# Designing a nanobody against a DUF3211 domain-containing protein

The target is a DUF3211 domain-containing protein from Sulfolobaceae.

Target sequence: MMVEEELLKPGEAQLKEMQPYIFDLIDQLNSILVQNEDLLTQNGLARRISVTLSIMTLHRYNPDIFMKEVWDDVLQILEELKKIPQVANQLNDLLADIEKLNELKKQSGI

Starting nanobody, numbered sequentially along the chain: ELQLVESGGGLVQAGGSLTVSCAASGRISDLLLMGWSRQAPGKERELVAVITDDGTTYYADTVKGRFTISRDNAKNTLYLQMNSLKPEDTAMYYCAASEKSIVIEVYWGQGTQVTVSG

Here is the predicted structure of the unmutated complex.
């Protein structure tokens, strides 16, 4: 609603806009973990992804904190997932969320 | 199904201390992590502190140095010791837990109210 946006502090609109992408990102990463459980366990990533997903979920309502405290771990997991051929083809929706969140982070100044 | 029940909330004066507790219906040593979140009136729920199964802790910047998360596996209880309380710490405090499942599920308690006056 345009009236609500006029009441927001600088950068707050971008932070609010992040929330649906953060929720979708959590869903997409969880789906990748579930769909590839055996392979990710063999690669030593399953626990790391599970811990990161839990922390992402606990921060999901606070985009500022999410992007400052959790984001680097998310990006590192993405780089490890790209190295696994069977998983790399499953990353399109995850990558789309990451690209949008990076854009919003840049626009917000955080 | 894991059940979490918070207790120990109440009214406390600014500068005071309070410990809230979270009793779990299952073995907390089997959980990936546990934590505390809070929700002040008119605000979103925010994470306060986390302790993982290997004992690593995380704190929100707003509470660092004042709050301490701990657990007692024998009692299946999570604690949050809150010192140097401020009126802005007034909130409903919720216990949270995540299982070691590959499907990430976060369980929440019903909350315990902490009100800091003065």
């Amino acid at each position: 609603m345009m009236v609500e946006e006029e009441l927001l502090k600088p950068g707050e609109a971008q932070l609010k806009e992040m929330q649906p992408y953060i929720f979708d990102l959590i869903d997409q990463l969880n789906s990748i973990l579930v769909q590839n459980e055996d392979l990710l366990t063999q690669n030593g990533l399953a626990r790391r992804i599970s811990v990161t997903l839990s922390i992402m979920t606990l921060h999901r309502y606070n985009p500022d904190i999410f992007m400052k405290e959790v984001w680097d771990d998310v990006l590192q997991i993405l780089e490890e997932l790209k190295k696994i051929p069977q998983v790399a083809n499953q990353l399109n929706d995850l990558l789309a969320d990451i690209e949008k969140l990076n854009e919003l982070k840049k626009q917000s100044g955080i | 199904e894991l059940q979490l029940v918070e207790s120990g909330g109440g009214l406390v004066q600014a500068g005071g201390s309070l410990t809230v507790s979270c009793a779990a219906s299952g073995r907390i040593s089997d959980l990936l992590l546990m934590g505390w979140s809070r929700q002040a009136p008119g605000k979103e729920r925010e994470l306060v502190a986390v302790i993982t199964d290997d004992g690593t802790t995380y704190y929100a910047d707003t509470v660092k140095g004042r709050f301490t998360i701990s657990r007692d596996n024998a009692k299946n209880t999570l604690y949050l010791q809150m010192n140097s309380l401020k009126p802005e710490d007034t909130a409903m405090y919720y216990c949270a837990a995540s299982e070691k499942s590959i499907v990430i599920e976060v369980y929440w308690g019903q909350g315990t109210q902490v009100t800091v006056s003065g």

All structures and binding outcomes here are computational predictions, and none has been measured.

## 1. I102W

How is predicted binding affected by I102W? It isn't, really. The binder's I102, in CDR3, rests against target L33 and E37, and tryptophan covers the same residues. Elsewhere, binder D54 gains a salt bridge to target R47, while binder I104 loses its backbone hydrogen bond to target N30. The larger ring seems to fit without adding much, and the starting design remains the current lead.

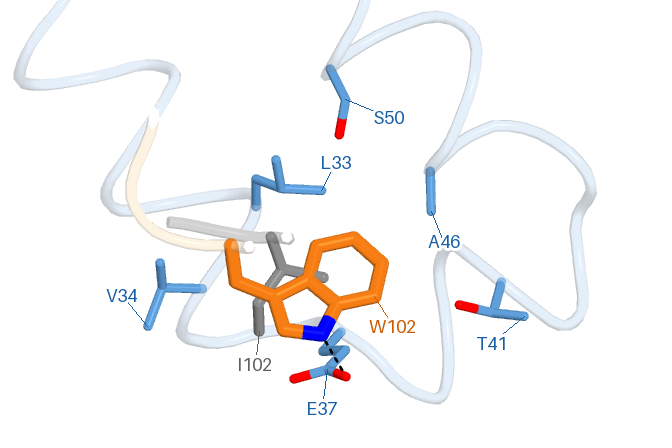
I102W is shown with the old side chain in gray, the new one in orange, and target residues including L33, V34 and E37 in blue. In every panel, a dashed line is a polar contact in that particular model; the text counts only contacts that most of the models share.

## 2. L32S

What is the expected affinity change for the L32S variant? A decrease. In the current lead, L32 of CDR1 lies against target S50 and V51. With serine there, the complex cannot be modelled reliably, so there are no new contacts to inspect. A small polar side chain probably cannot replace leucine's nonpolar packing on this helix.

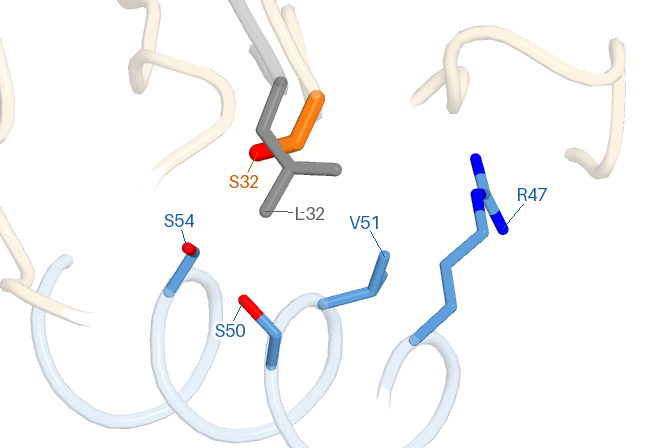
L32S is shown beside target R47, S50, V51 and S54.

## 3. L32D

Does L32D do anything to predicted binding at all? Yes, it weakens it. The leucine that meets target S50 and V51 is again removed, and again no dependable arrangement of the complex emerges. Target R47 is nearby and might seem a partner for aspartate, but any attraction apparently fails to repay the loss of hydrophobic contact.

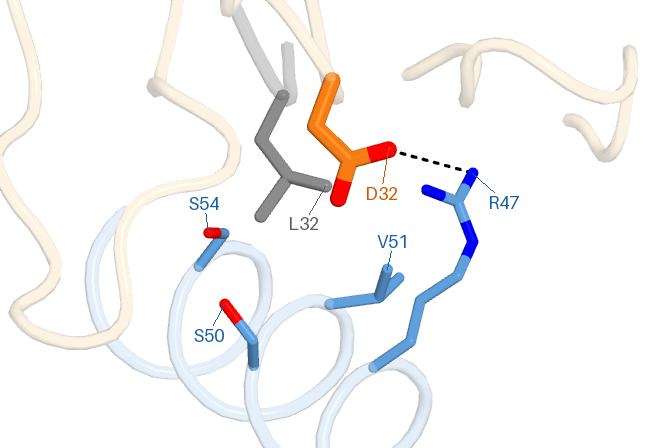
L32D appears with target R47, S50, V51 and S54.

## 4. I104F

What impact does I104F have on modelled binding strength? Essentially none. The binder's I104, in CDR3, touches target S50 and L53 and hydrogen-bonds through its backbone to target N30. Phenylalanine keeps only L53, while binder Y58 shifts from target H59 to I55. The contacts do not make clear why these losses cost so little, and isoleucine stays.

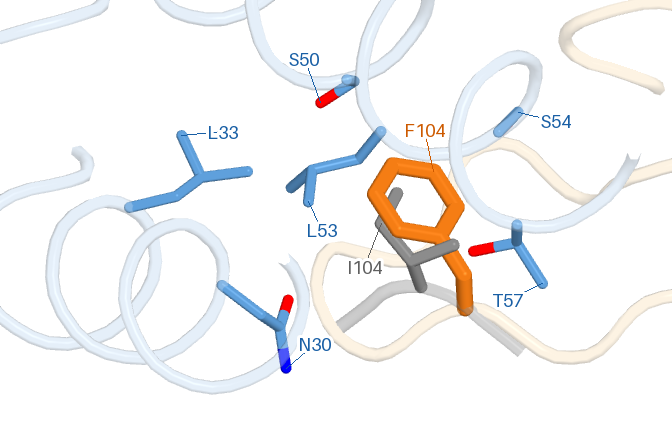
I104F is shown among target residues including N30, S50 and L53.

## 5. D54Q

How does predicted binding respond to D54Q? It hardly changes. The binder's D54, in CDR2, only grazes target R47, whereas glutamine lies against it and forms a hydrogen bond. Meanwhile, binder Y58 leaves target H59, and binder I104 loses its backbone bond to target N30. Gains and losses may cancel, and the substitution is not kept.

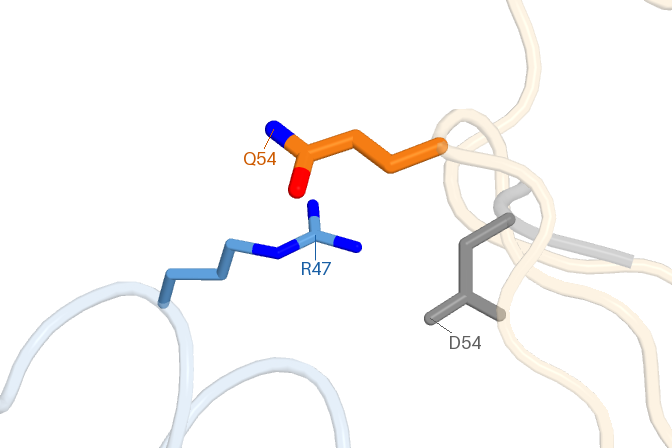
D54Q is shown next to target R47.

## 6. S98E

What affinity change is expected for the S98E variant? A decrease. The binder's S98, in CDR3, hydrogen-bonds to target S54. The glutamate variant yields no trustworthy model of the complex, so the cause has to be inferred. A longer, charged side chain may be forced to shed water here without finding a positive partner.

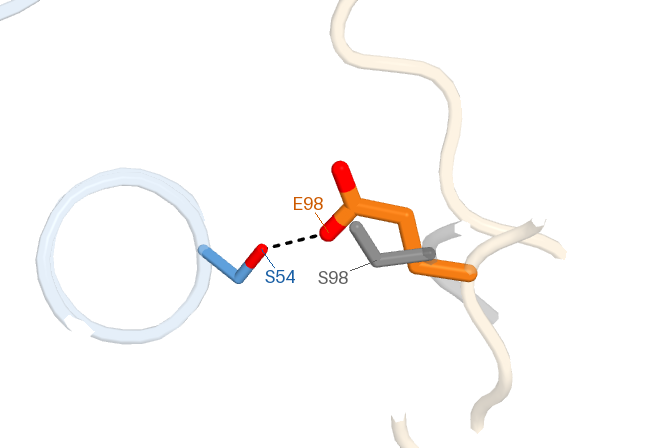
S98E appears beside target S54.

## 7. D53G

Does D53G make any difference to computed binding? Not really, it's neutral. The binder's D53, in CDR2, forms a salt bridge with target R47, which glycine scarcely reaches. CDR3 contacts change too: binder K100 takes over target L33 and E37 from binder I102, making a salt bridge with E37. That new pairing may offset the lost one, and the current lead stands.

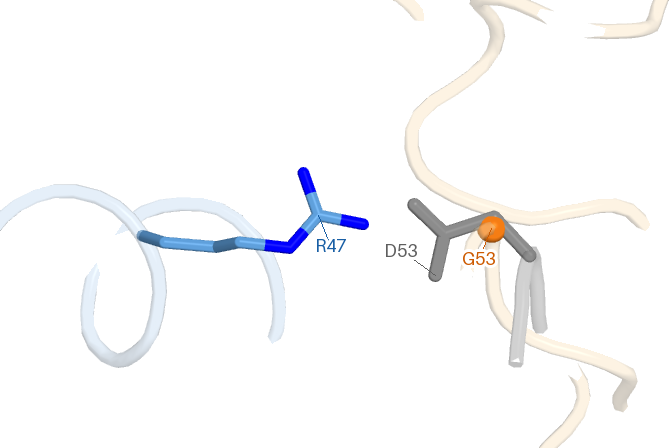
D53G is shown with target R47.

## 8. D53Q

What does D53Q do to predicted binding strength? It leaves it about the same. Glutamine replaces the salt bridge to target R47 with a hydrogen bond, and binder K100 again pairs with target E37 as binder I102 loses contact. Together with the glycine variant, this suggests that the charge at binder position 53 is dispensable, though neither substitution is adopted.

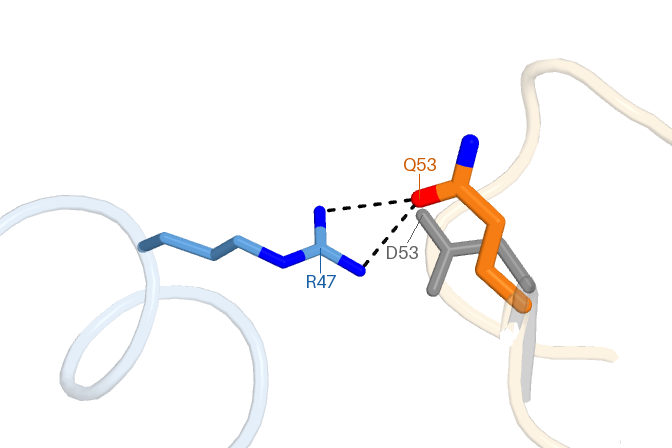
D53Q is drawn alongside target R47.

## 9. Y58R

How is predicted binding affected by Y58R? Positively. The binder's Y58, in CDR2, leans on target H59. Arginine instead lies against target I55, hydrogen-bonds to the backbone of target E69 and forms a salt bridge with target D73.

Its long stem and positive tip seem well matched to a nonpolar patch bordered by acidic residues, enough to outweigh the loss of the backbone bond from binder I104 to target N30. This variant becomes the current lead.

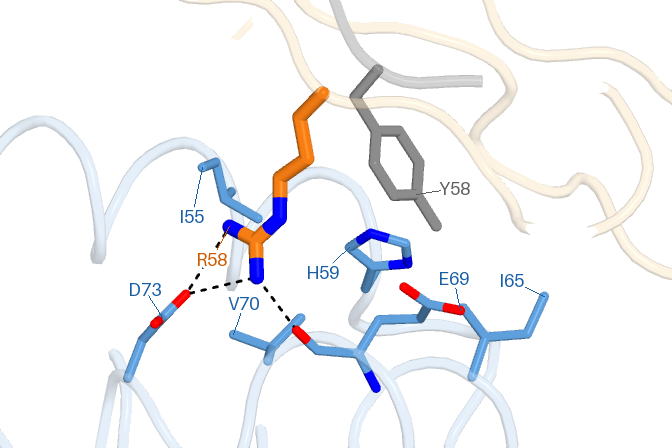
Y58R is shown among target residues including I55, H59, E69 and D73.

## 10. Y59F

What is the expected affinity change on adding Y59F? None to speak of. The binder's Y59, in CDR2, only brushes target E69, and phenylalanine makes no consistent contact with the target. The tyrosine hydroxyl appears to contribute little to the interface, so the current lead is unchanged.

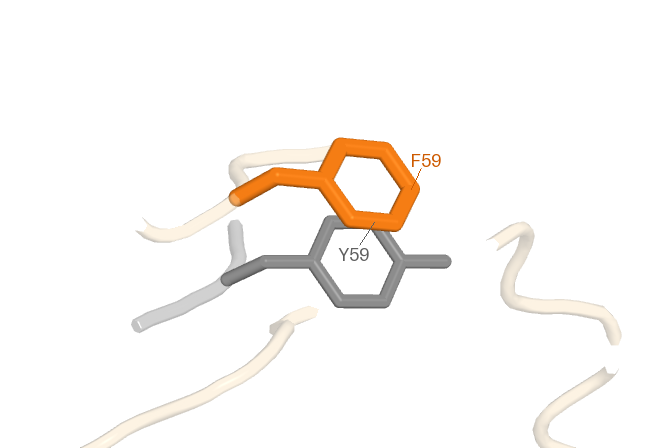
Y59F is shown with no target residue close enough to be drawn.

## 11. S98W

Does S98W do anything to modelled binding? Yes, it weakens it. Serine's hydrogen bond to target S54 gives way to packing against target S54 and L58 and a hydrogen bond to target T57.

That looks attractive locally, but the rest of CDR3 shifts. Although binder V103 and I104 find new contacts, I102 loses target E37, I104 loses target S50 and V106 loses target T57. The bulky indole may fit only at the loop's expense, and it is not kept.

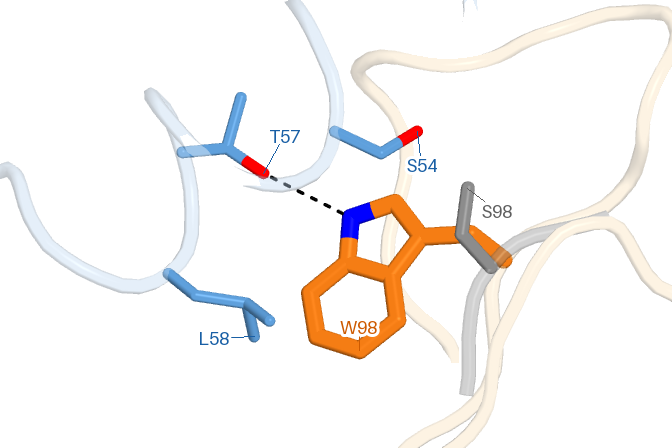
S98W appears with target S54, T57 and L58.

## 12. L32H

What is the impact of L32H on predicted binding strength? It falls sharply. Leucine's contact with target S50 and V51 is at stake once more, and with histidine the binder cannot be placed on the target with confidence. Serine, aspartate and histidine differ in size but are all more polar than leucine, which suggests that this site needs a nonpolar side chain.

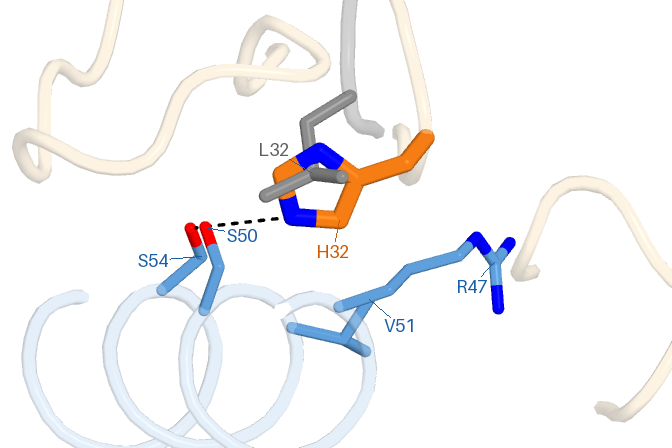
L32H is drawn near target R47, S50, V51 and S54.

## 13. S98F

How is computed binding affected by S98F? Very positively. Phenylalanine gives up serine's hydrogen bond to target S54 and spreads across target S54, T57 and L58. In the binder's framework, E44 regains target Y61 and R45 regains a backbone hydrogen bond to target N62, as in the starting design.

Binder I104 loses target S50 and binder V106 loses target T57, just as with tryptophan, so those losses alone cannot explain the opposite outcomes. A plausible reading is that this patch suits a compact nonpolar ring, with tryptophan too large and glutamate too polar. The current lead is now Y58R+S98F.

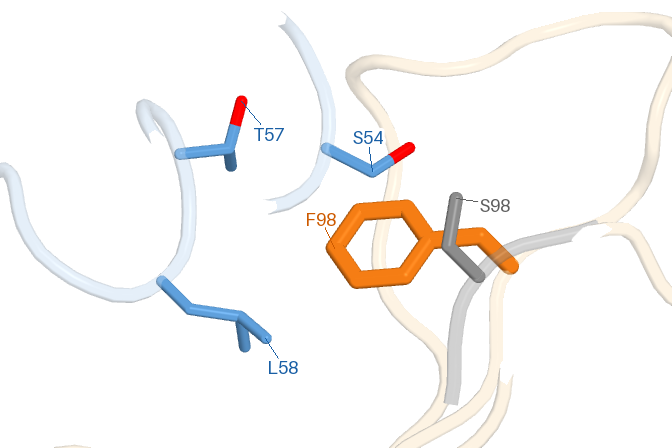
S98F is shown against target S54, T57 and L58.

## 14. D54Y

What affinity change is expected from D54Y? Next to none. In the current lead, binder D54 both rests against target R47 and forms a salt bridge with it. Tyrosine keeps the packing without the charge pairing. As with glutamine earlier, the flexible arginine seems to accept a different neighbor, and aspartate stays.

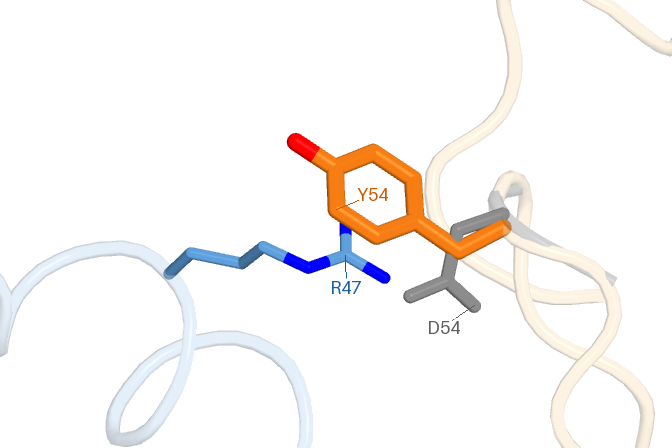
D54Y appears next to target R47.

## 15. V50W

Does V50W alter predicted binding at all? Yes, it weakens it. The binder's V50, in CDR2, sits at the edge of contact with target I55 and L58. Tryptophan reaches I55, but binder R58 loses its own packing on that residue. The large ring probably competes with a neighbor that is already well placed, so valine is retained.

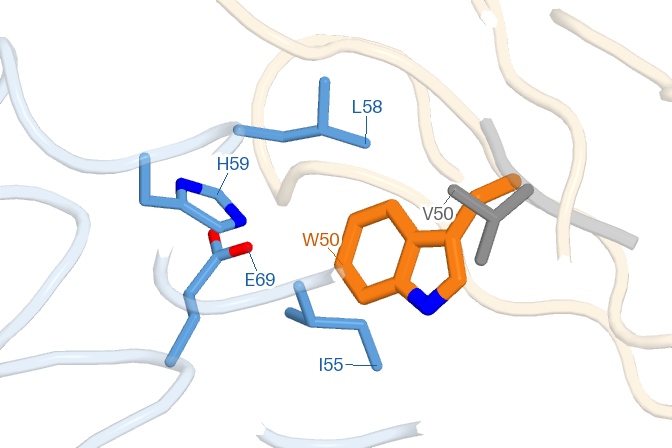
V50W is shown with target I55, L58, H59 and E69.

## 16. V103P

What does V103P do to modelled binding strength? It increases it. In the current lead, V103 of CDR3 touches target S50 and L53 and makes a backbone hydrogen bond to target S54. Proline sits against target V34 instead. Its neighbor, binder I104, trades packing on target I26 and N30 for S50 and S54, and recovers its backbone hydrogen bond to N30.

Proline restricts the backbone and may hold the loop in a shape that seats I104 well. The current lead becomes Y58R+S98F+V103P.

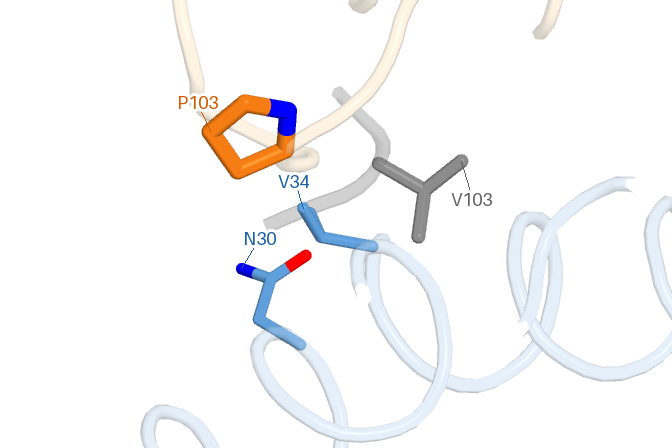
V103P is shown near target N30 and V34, with the old binder laid onto the new pose.

## 17. A96L

How does A96L affect predicted binding? Very negatively. The binder's A96, at the base of CDR3, hardly reaches target L58. Leucine makes that contact, but binder I104 loses its backbone bond to target N30 and binder V106 comes away from target T57. Binder L47, F98 and W108 already surround target L58, so extra bulk may crowd the site and unseat the loop. Alanine stays.

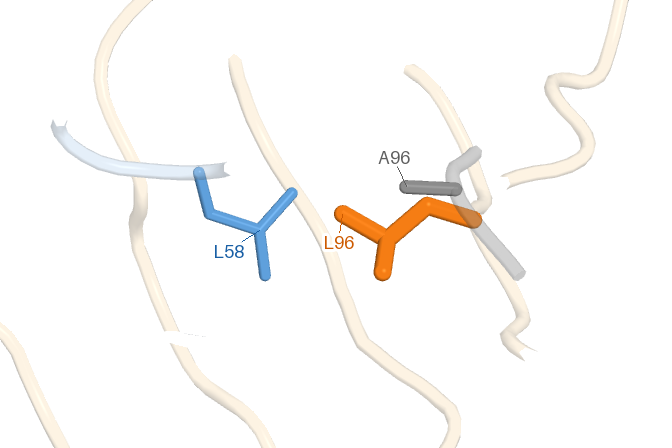
A96L is drawn beside target L58.

## 18. I104V

What is the expected affinity change for the I104V variant? None of note. Valine preserves isoleucine's packing against target S50, L53 and S54, along with the backbone hydrogen bond to target N30. Both side chains are nonpolar and branch next to the backbone, and isoleucine's extra carbon seems unimportant. The current lead holds.

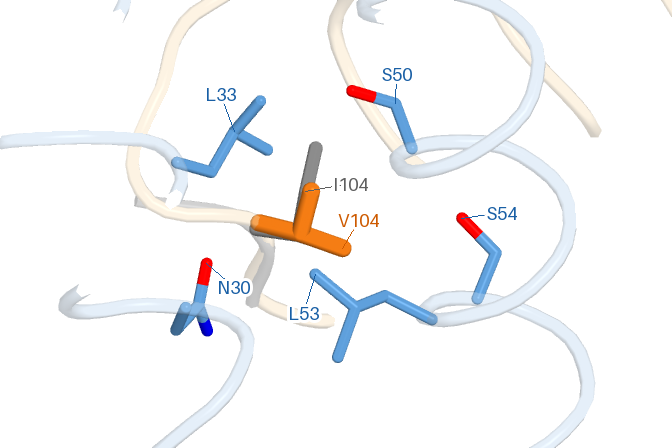
I104V appears among target residues including N30, S50, L53 and S54.

## 19. T52A

Does T52A do anything to computed binding? Not really. The binder's T52, in CDR2, only skims target R47 and V51, and alanine remains marginally in touch with R47. Binder L33 picks up a contact with target S54, without evident benefit. Threonine seems to do little at the interface, and the substitution is not carried forward.

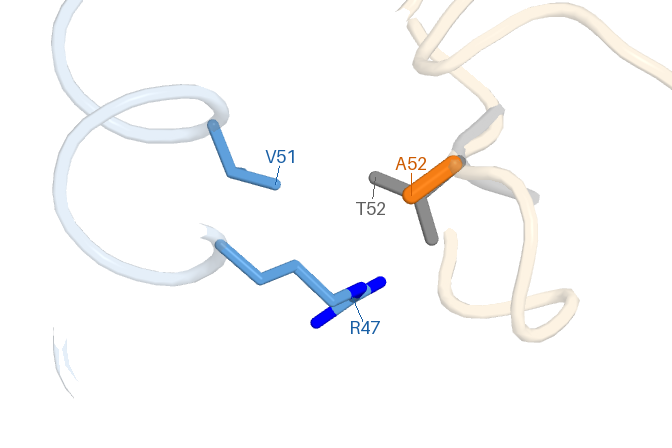
T52A is shown with target R47 and V51.

## What this target wants from a binder

The best design overall is Y58R+S98F+V103P, which has a confidently modelled interface and is predicted to bind far better than the starting nanobody.

Final sequence: ELQLVESGGGLVQAGGSLTVSCAASGRISDLLLMGWSRQAPGKERELVAVITDDGTTRYADTVKGRFTISRDNAKNTLYLQMNSLKPEDTAMYYCAAFEKSIPIEVYWGQGTQVTVSG

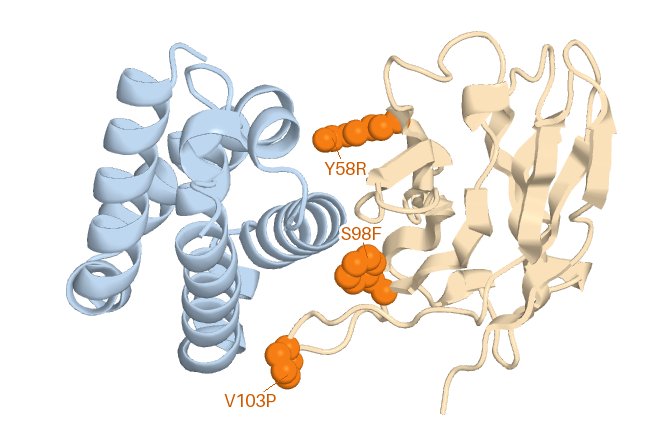
The whole final complex is shown with the target in pale blue, the binder in pale orange and the side chains of Y58R+S98F+V103P as orange spheres.

The predictions favor nonpolar side chains of well-matched size along the target's helical surface from S50 to L58. Binder position 32 does best with leucine against target S50 and V51, and position 98 with phenylalanine across target S54, T57 and L58. Binder L47, V106 and W108 add to this packing, though no variant tests them.

In CDR3, the models prefer proline at 103, beside a hydrophobic residue at 104, where isoleucine and valine serve equally and phenylalanine is tolerated in the starting design. In CDR2, they favor arginine at 58, which spans target I55 and D73. The salt bridges from binder positions 53 and 54 to target R47 appear individually replaceable, and the substitutions tried at binder positions 52, 59 and 102 make little difference.

The predictions argue against polar residues at binder position 32, glutamate or tryptophan at 98, tryptophan at 50 and leucine at 96. They favor added bulk only where there seems to be room, so any new contact should be weighed against what its neighbors lose.